Interviewer: An isoleucine stands out on a strand of our target, a CYTH domain-containing protein from Priestia. We begin with a 67-residue minibinder.

The target sequence is: MPLEEIERVFVVNALPEDLVPFEKKMVYQNYLISTDEKETRIRKQVEEGKEDKCDITIKEGSGLTRKVVKDKINEKTYLELEQSIPEKYEPIIKFRQFFALGNSQVMIDDFVNTKEPLLLAEVEFDTKEEAAEFVPPLWFGKEVTYDENFKNKNLWKKLNRDLTFNK

The starting binder is: MIEFVAPKSKKDGIDKLKDLGYDVEYFEDDEDDYIEVSVIDVSDDEIESAIKLIFKFFFGNYSKLLR

Predicted structure:
Amino acid sequence: MPLEEIERVFVVNALPEDLVPFEKKMVYQNYLISTDEKETRIRKQVEEGKEDKCDITIKEGSGLTRKVVKDKINEKTYLELEQSIPEKYEPIIKFRQFFALGNSQVMIDDFVNTKEPLLLAEVEFDTKEEAAEFVPPLWFGKEVTYDENFKNKNLWKKLNRDLTFNK
Amino acid sequence: MIEFVAPKSKKDGIDKLKDLGYDVEYFEDDEDDYIEVSVIDVSDDEIESAIKLIFKFFFGNYSKLLR
């Protein structure tokens, strides 16, 4: 059964100096199939001292809520799917840090290989009511939840900007 | 519409989709090692089946998520 993801996204200019993450990962993402309504993503997560974790994820929808189907895959499957992406394509590479903010978990993604520096805060919620009630801390910048230019799929397309889809 | 990018070595998958009755357009450039593929006018009832076939023909036999 698909899981519903309820998420608000913000640009961040700088992390407060006294903020300490409880988890950190390097994240690699590539995209396979898209429709008007769906995207398919493969992802590898690298955490120091642990085995790499891979998944394939289908997301449907846009904005605040998306339907998500995720399956864990082994590294062999990940590599086989990655080989089906043209060699000149680069993955989105981001350093993800996890923070506790009140009752919420916040992920700060530092995009390592985008042309311009980009930090995004992603906040996941259990309900739409909690999402609506969330007051971002002052160090969060502009909310981009509904800005398609900040979706990871579209950042991936921009990174690989000579794709013939855009010619 | 369903869109994806695949290596040129998987081009026979386009013929397989066409043989099954799908309306497929694609673009390739002599300088690039890939093809851009669009499967057009796929009805809502057929979307999931088409995605499974595309995985089979272009991305290996991984179809577990789509069941």

What kind of evidence do we have?

Designer: Every structure and binding effect here is inferred by computation, not observed. The starting binder has no reliable placement on the target.

Interviewer: Round one changes Asp32 to Ala in a binder loop. What happens?

Designer: Computed binding is essentially unchanged. The binder still has no clear placement, so Asp32 stays.

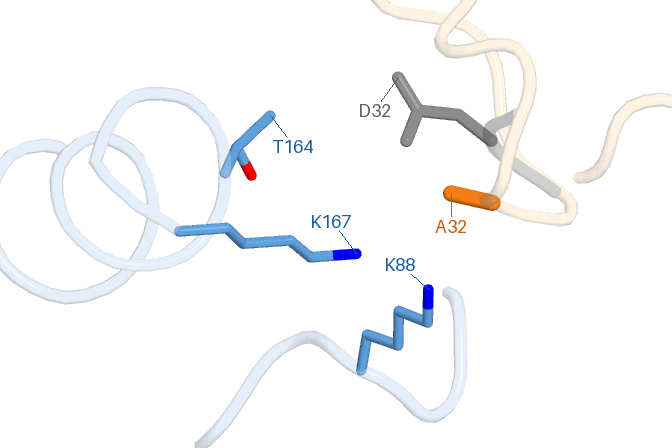
Asp32 to Ala, with the old side chain gray, the new one orange, and target Lys88, Thr164 and Lys167 blue. Only one of the repeated predictions is pictured each time, with dashes for its possible hydrogen bonds; some don't hold up in repeat predictions, and the text doesn't count them.

Interviewer: And Met1 to Ser, at the start of the chain?

Designer: It comes out level in the prediction and is dropped. There is still no dependable interface to interpret.

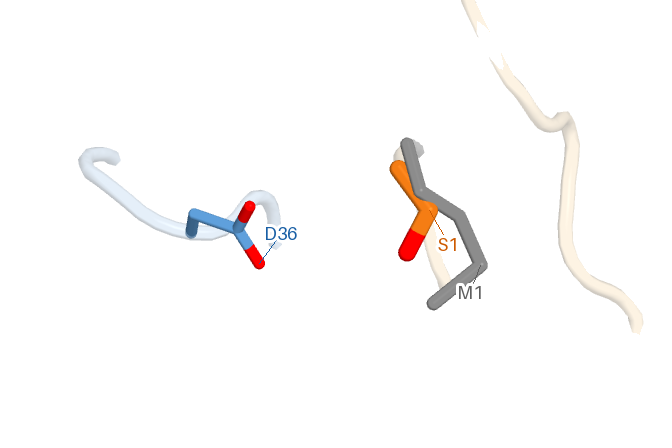
Met1 to Ser, shown with target Asp36.

Interviewer: What about Tyr62 to His and Lys64 to His, in the binder's tail?

Designer: Predicted affinity increases greatly, and this becomes the working design. The binder now has a defined position, with His62 resting against target Thr77 and Leu81 and hydrogen bonding to Glu80. His64 makes no consistent contact. A compact polar ring plausibly suits that partly charged target helix, though neither edit is tested alone.

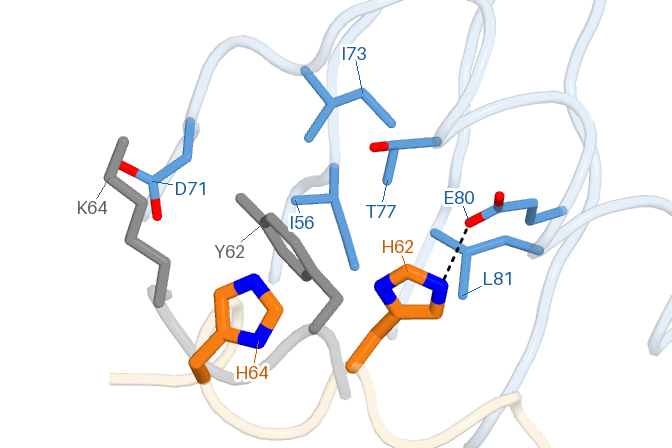
Tyr62 to His and Lys64 to His, with target Asp71, Thr77, Glu80 and Leu81.

Interviewer: Further along the tail, Leu66 to Val and Arg67 to His?

Designer: The pair is predicted to impair binding and is set aside. Val66 meets target Ile58 more fully, but His67, while still touching target Val69, loses arginine's salt bridge to Asp71. That lost charge pairing may be the cost.

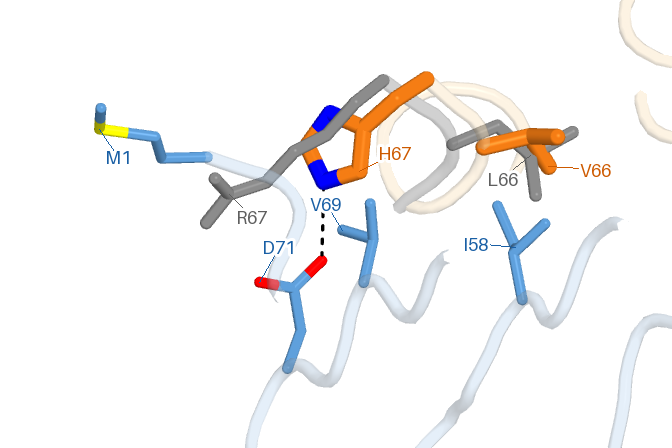
Leu66 to Val and Arg67 to His, with target Ile58, Val69 and Asp71.

Interviewer: How does Pro7 to Asn fare, in the first strand?

Designer: Predicted affinity holds steady, so Pro7 stays. Asparagine trades contact with target Pro86 for hydrogen bonds to the backbone of Gln83 and Ser84. Possibly offsetting these, binder Arg67 loses its salt bridge and binder Asp33 nears the similarly charged target Glu87.

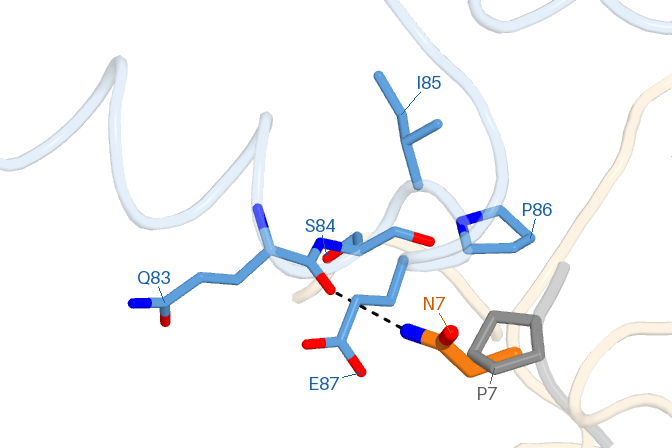
Pro7 to Asn, with target Gln83, Ser84 and Pro86.

Interviewer: Round six combines Val5 to Pro, Ile51 to Glu and His62 to Phe.

Designer: It ties by the score and is not kept. Pro5 adds contact with target Trp156. Glu51, on the second helix, forms a salt bridge to target Lys38 as binder Glu48 loses its own. Phe62 still lies against the target helix but cannot hydrogen bond to Glu80. Gains and losses may cancel.

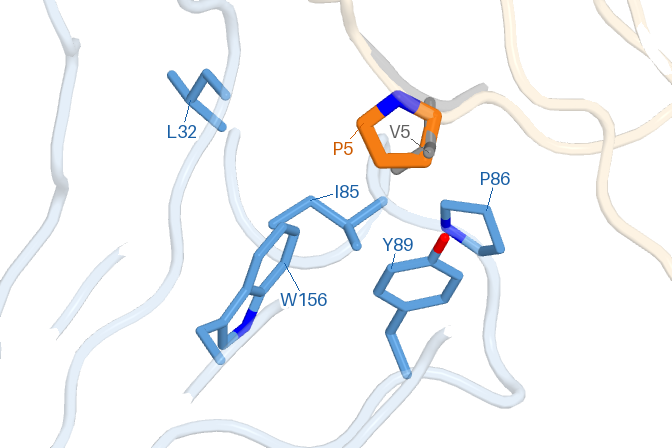
Val5 to Pro, with target Pro86, Tyr89 and Trp156.

Interviewer: What does Phe55 to Leu do, on the second helix?

Designer: Computed binding goes up, and Leu55 joins the working design. It keeps contact with target Ile33 and Ile56 while giving up Leu32 and Leu81. The smaller side chain may let the helix settle better: binder Ile47 now reaches target Lys38, and the backbone of binder Phe58 hydrogen bonds to target Ser84.

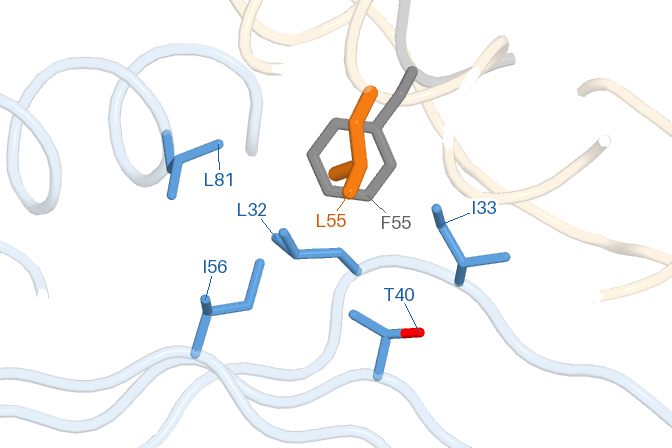
Phe55 to Leu, with target Leu32, Ile33, Ile56 and Leu81.

Interviewer: Suppose Leu55, His62 and Leu65 all change to Phe.

Designer: That is far inferior by the score and is discarded. The binder loses its defined placement, including Leu65's seat on target Ile56 and Ile73. Three phenyl rings may crowd this surface, but there are no trustworthy new contacts to confirm it.

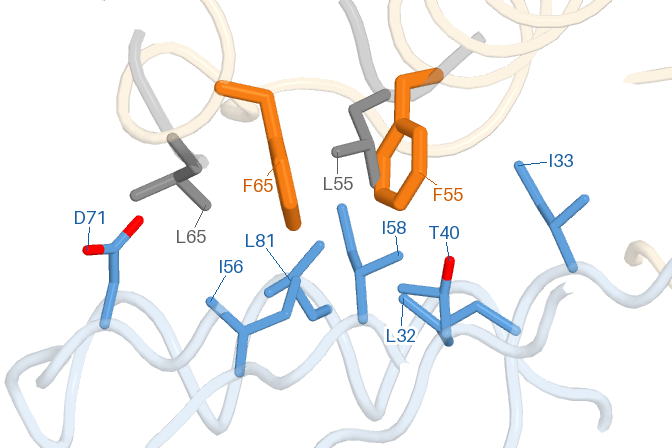
Leu55 to Phe and Leu65 to Phe, with target Ile33, Ile56 and Leu81.

Interviewer: Next, Ile14 to Val in the first helix, with Ile51 to Glu?

Designer: Predicted affinity decreases, so both isoleucines stay. Position 14 has no lasting target contact either way. Glu51 pairs with target Lys38 but loses Ile58, and binder Glu48 again loses its bridge. The design seems to surrender hydrophobic contact merely to move a salt bridge.

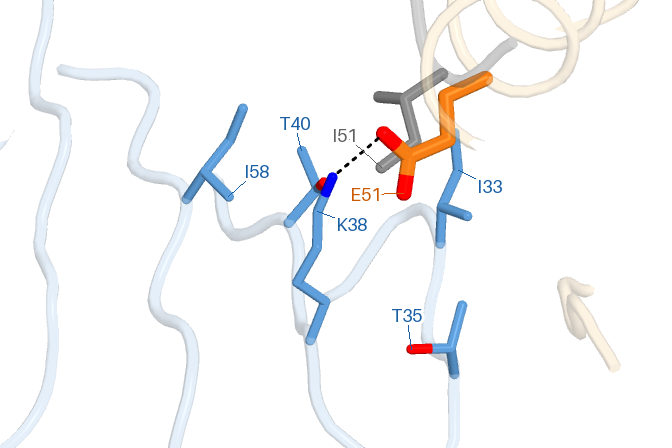
Ile51 to Glu, with target Ile33, Lys38 and Ile58.

Interviewer: And Asp32 to Asn, in the loop?

Designer: Computed binding hardly moves, and the edit is not adopted. Asn32 hydrogen bonds to target Lys88, which aspartate only grazes, but binder Tyr34 stops resting against that lysine, perhaps an even exchange.

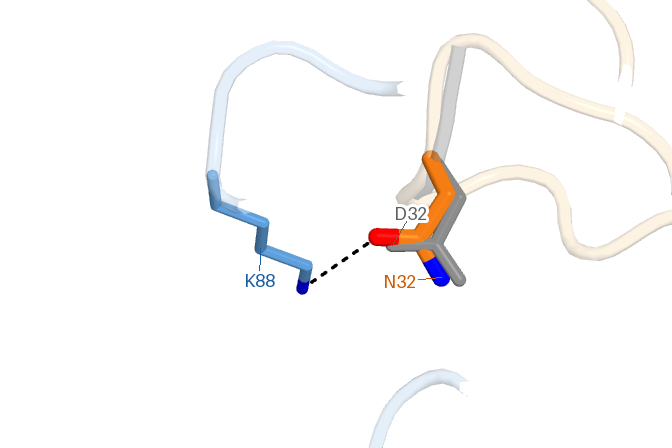
Asp32 to Asn, with target Lys88.

Interviewer: Round eleven has Lys16 to Tyr, Leu55 to Phe and Leu65 to Phe.

Designer: It comes out far behind in the prediction and is dropped. Position 16 makes no stable contact. Both phenylalanines touch more target residues than the leucines do, yet binder Leu66 loses target Ile56 and Val69. Added bulk may displace a useful neighbor.

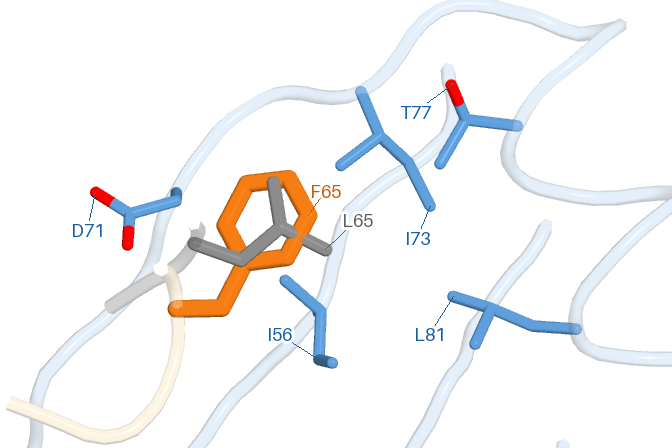
Leu65 to Phe, with target Ile56, Asp71, Ile73 and Thr77.

Interviewer: What about Phe4 to Leu, in the first strand?

Designer: Computed binding goes down, so Phe4 remains. Its ring lies against target Ile33, whereas leucine only brushes Leu32. This position apparently needs the longer reach.

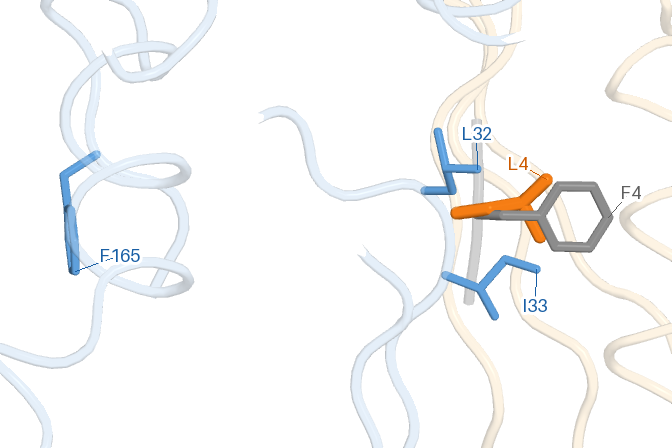
Phe4 to Leu, with target Leu32, Ile33 and Phe165.

Interviewer: Now Ile51 to Glu with Leu66 to Ile?

Designer: Predicted affinity decreases sharply, and neither is kept. Leu66 spans target Ile56, Thr57, Ile58 and Val69, with a backbone hydrogen bond to Asp71. Isoleucine, which branches closer to the backbone, retains only Ile58. Glu51 again exchanges target Ile58 for Lys38, so both edits may contribute.

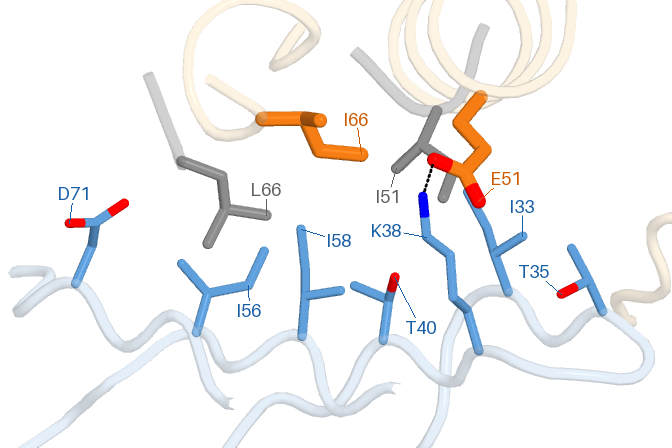
Leu66 to Ile and Ile51 to Glu, with target Lys38, Ile56, Ile58 and Asp71.

Interviewer: And Glu36 to Gln, Glu48 to Asp and Ile51 to Glu?

Designer: Together they are predicted to impair binding severely, leaving the working design as it is. Position 36, in the third strand, still touches target Phe165, and Asp48 and Glu51 both pair with target Lys38. However, binder residues 51, 55 and 59 lose target Ile58, Ile56 and Ile33 respectively. Charge pairing seems a poor substitute for that packing.

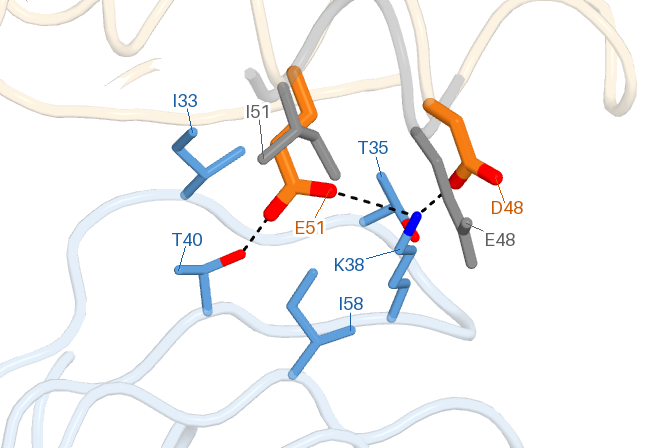
Ile51 to Glu and Glu48 to Asp, with target Ile33, Lys38 and Ile58.

Interviewer: What if Asp32 to Asn accompanies Ile51 to Glu?

Designer: The variant is inferior by the score and is left behind. Asn32 leans on target Lys88, while Glu51 again gains Lys38 and loses Ile58. Since Asn32 alone is neutral, Glu51 is the likely cause, although it is tolerated among different neighbors in round six.

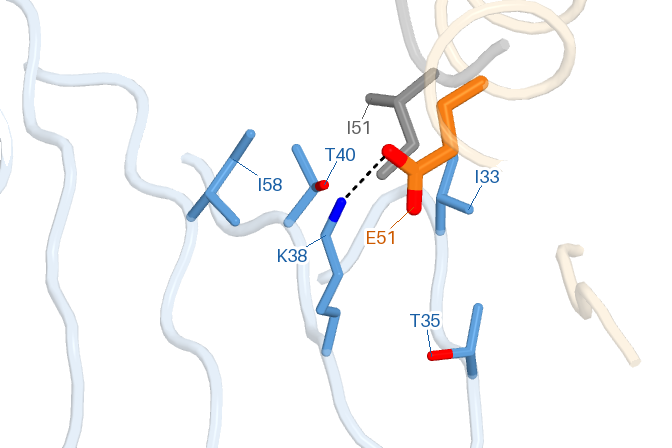
Ile51 to Glu, with target Ile33, Lys38 and Ile58.

Interviewer: Round sixteen brings Glu48 to Asp, Leu55 to Phe and His64 to Lys.

Designer: Computed binding goes down, and none carries forward. Asp48 keeps the bridge to target Lys38, and position 64 still only skims Asp71. Phe55 regains target Leu32 and Leu81, while binder His62 loses its hydrogen bond to Glu80. Undoing round seven plausibly explains some of the decline.

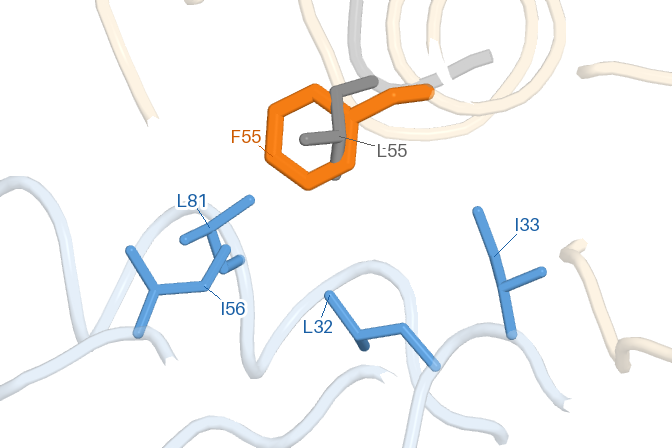
Leu55 to Phe, with target Leu32, Ile33, Ile56 and Leu81.

Interviewer: How about Val37 to Trp, Phe58 to Glu and Phe59 to Ala?

Designer: Predicted affinity decreases steeply, and the set is rejected. No reliable placement survives. In the working design, Phe59, just past the second helix, nestles among target Leu32, Ile33, Leu81 and Ser84. Alanine probably cannot fill that space, though new charge at 58 or bulk at 37 could also matter.

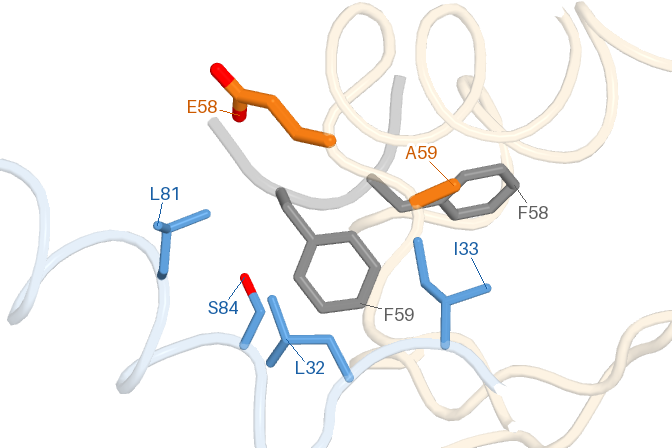
Phe59 to Ala and Phe58 to Glu, laid onto the earlier design's pose, with target Leu32, Ile33, Leu81 and Ser84.

Interviewer: And Pro7 to Asn, Asp32 to Asn and Tyr34 to Phe?

Designer: This comes out ahead in the prediction, and all three are kept. Asn7 hydrogen bonds to the target backbone at Gln83 and Ser84. In the third strand, Phe34 keeps target Pro86 but leaves Lys88 for Tyr89, while Asn32 takes over hydrogen bonding to Lys88. Each asparagine edit is neutral alone in earlier rounds, so the gain may come from Phe34 or from the combination.

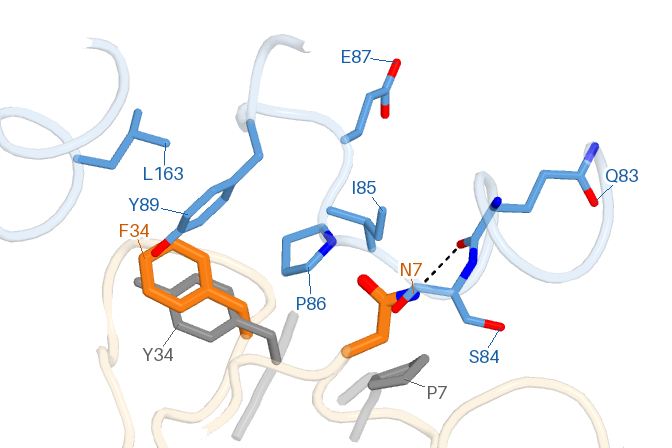
Tyr34 to Phe and Pro7 to Asn, with target Gln83, Ser84, Pro86 and Tyr89.

Interviewer: Which design is best overall?

Designer: That one, carrying Asn7, Asn32, Phe34, Leu55, His62 and His64. It is far superior to the start by the score, with a confidently predicted interface.

Its sequence is: MIEFVANKSKKDGIDKLKDLGYDVEYFEDDENDFIEVSVIDVSDDEIESAIKLILKFFFGNHSHLLR

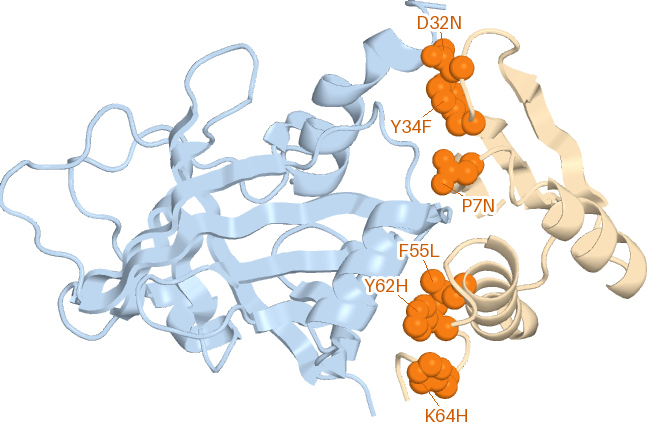
The final complex, with the target pale blue, the binder pale orange and side chains that differ from the start as orange spheres.

Interviewer: So what does this target want from a binder?

Designer: The predictions favor hydrophobic side chains of matched size and shape. Binder Phe4, Ile51, Ile54 and Leu55 gather on target Ile33, Phe59 covers target Leu32, and Leu55, Leu65 and Leu66 meet target Ile56. Binder Val5 and Phe34 lie against target Pro86 and Tyr89.

Around that packing, they favor polar partners: His62 for target Glu80, Glu48 for Lys38, Asn32 for Lys88, and Asn7 for the target backbone. Binder Glu3 also pairs backbone to backbone with target Ser34.

They argue against phenylalanine at binder position 55 and leucine at 4. From combined edits, and so less certainly, they also discourage glutamate at 51, phenylalanine at 65, valine or isoleucine at 66, and stripping the rings from 58 and 59.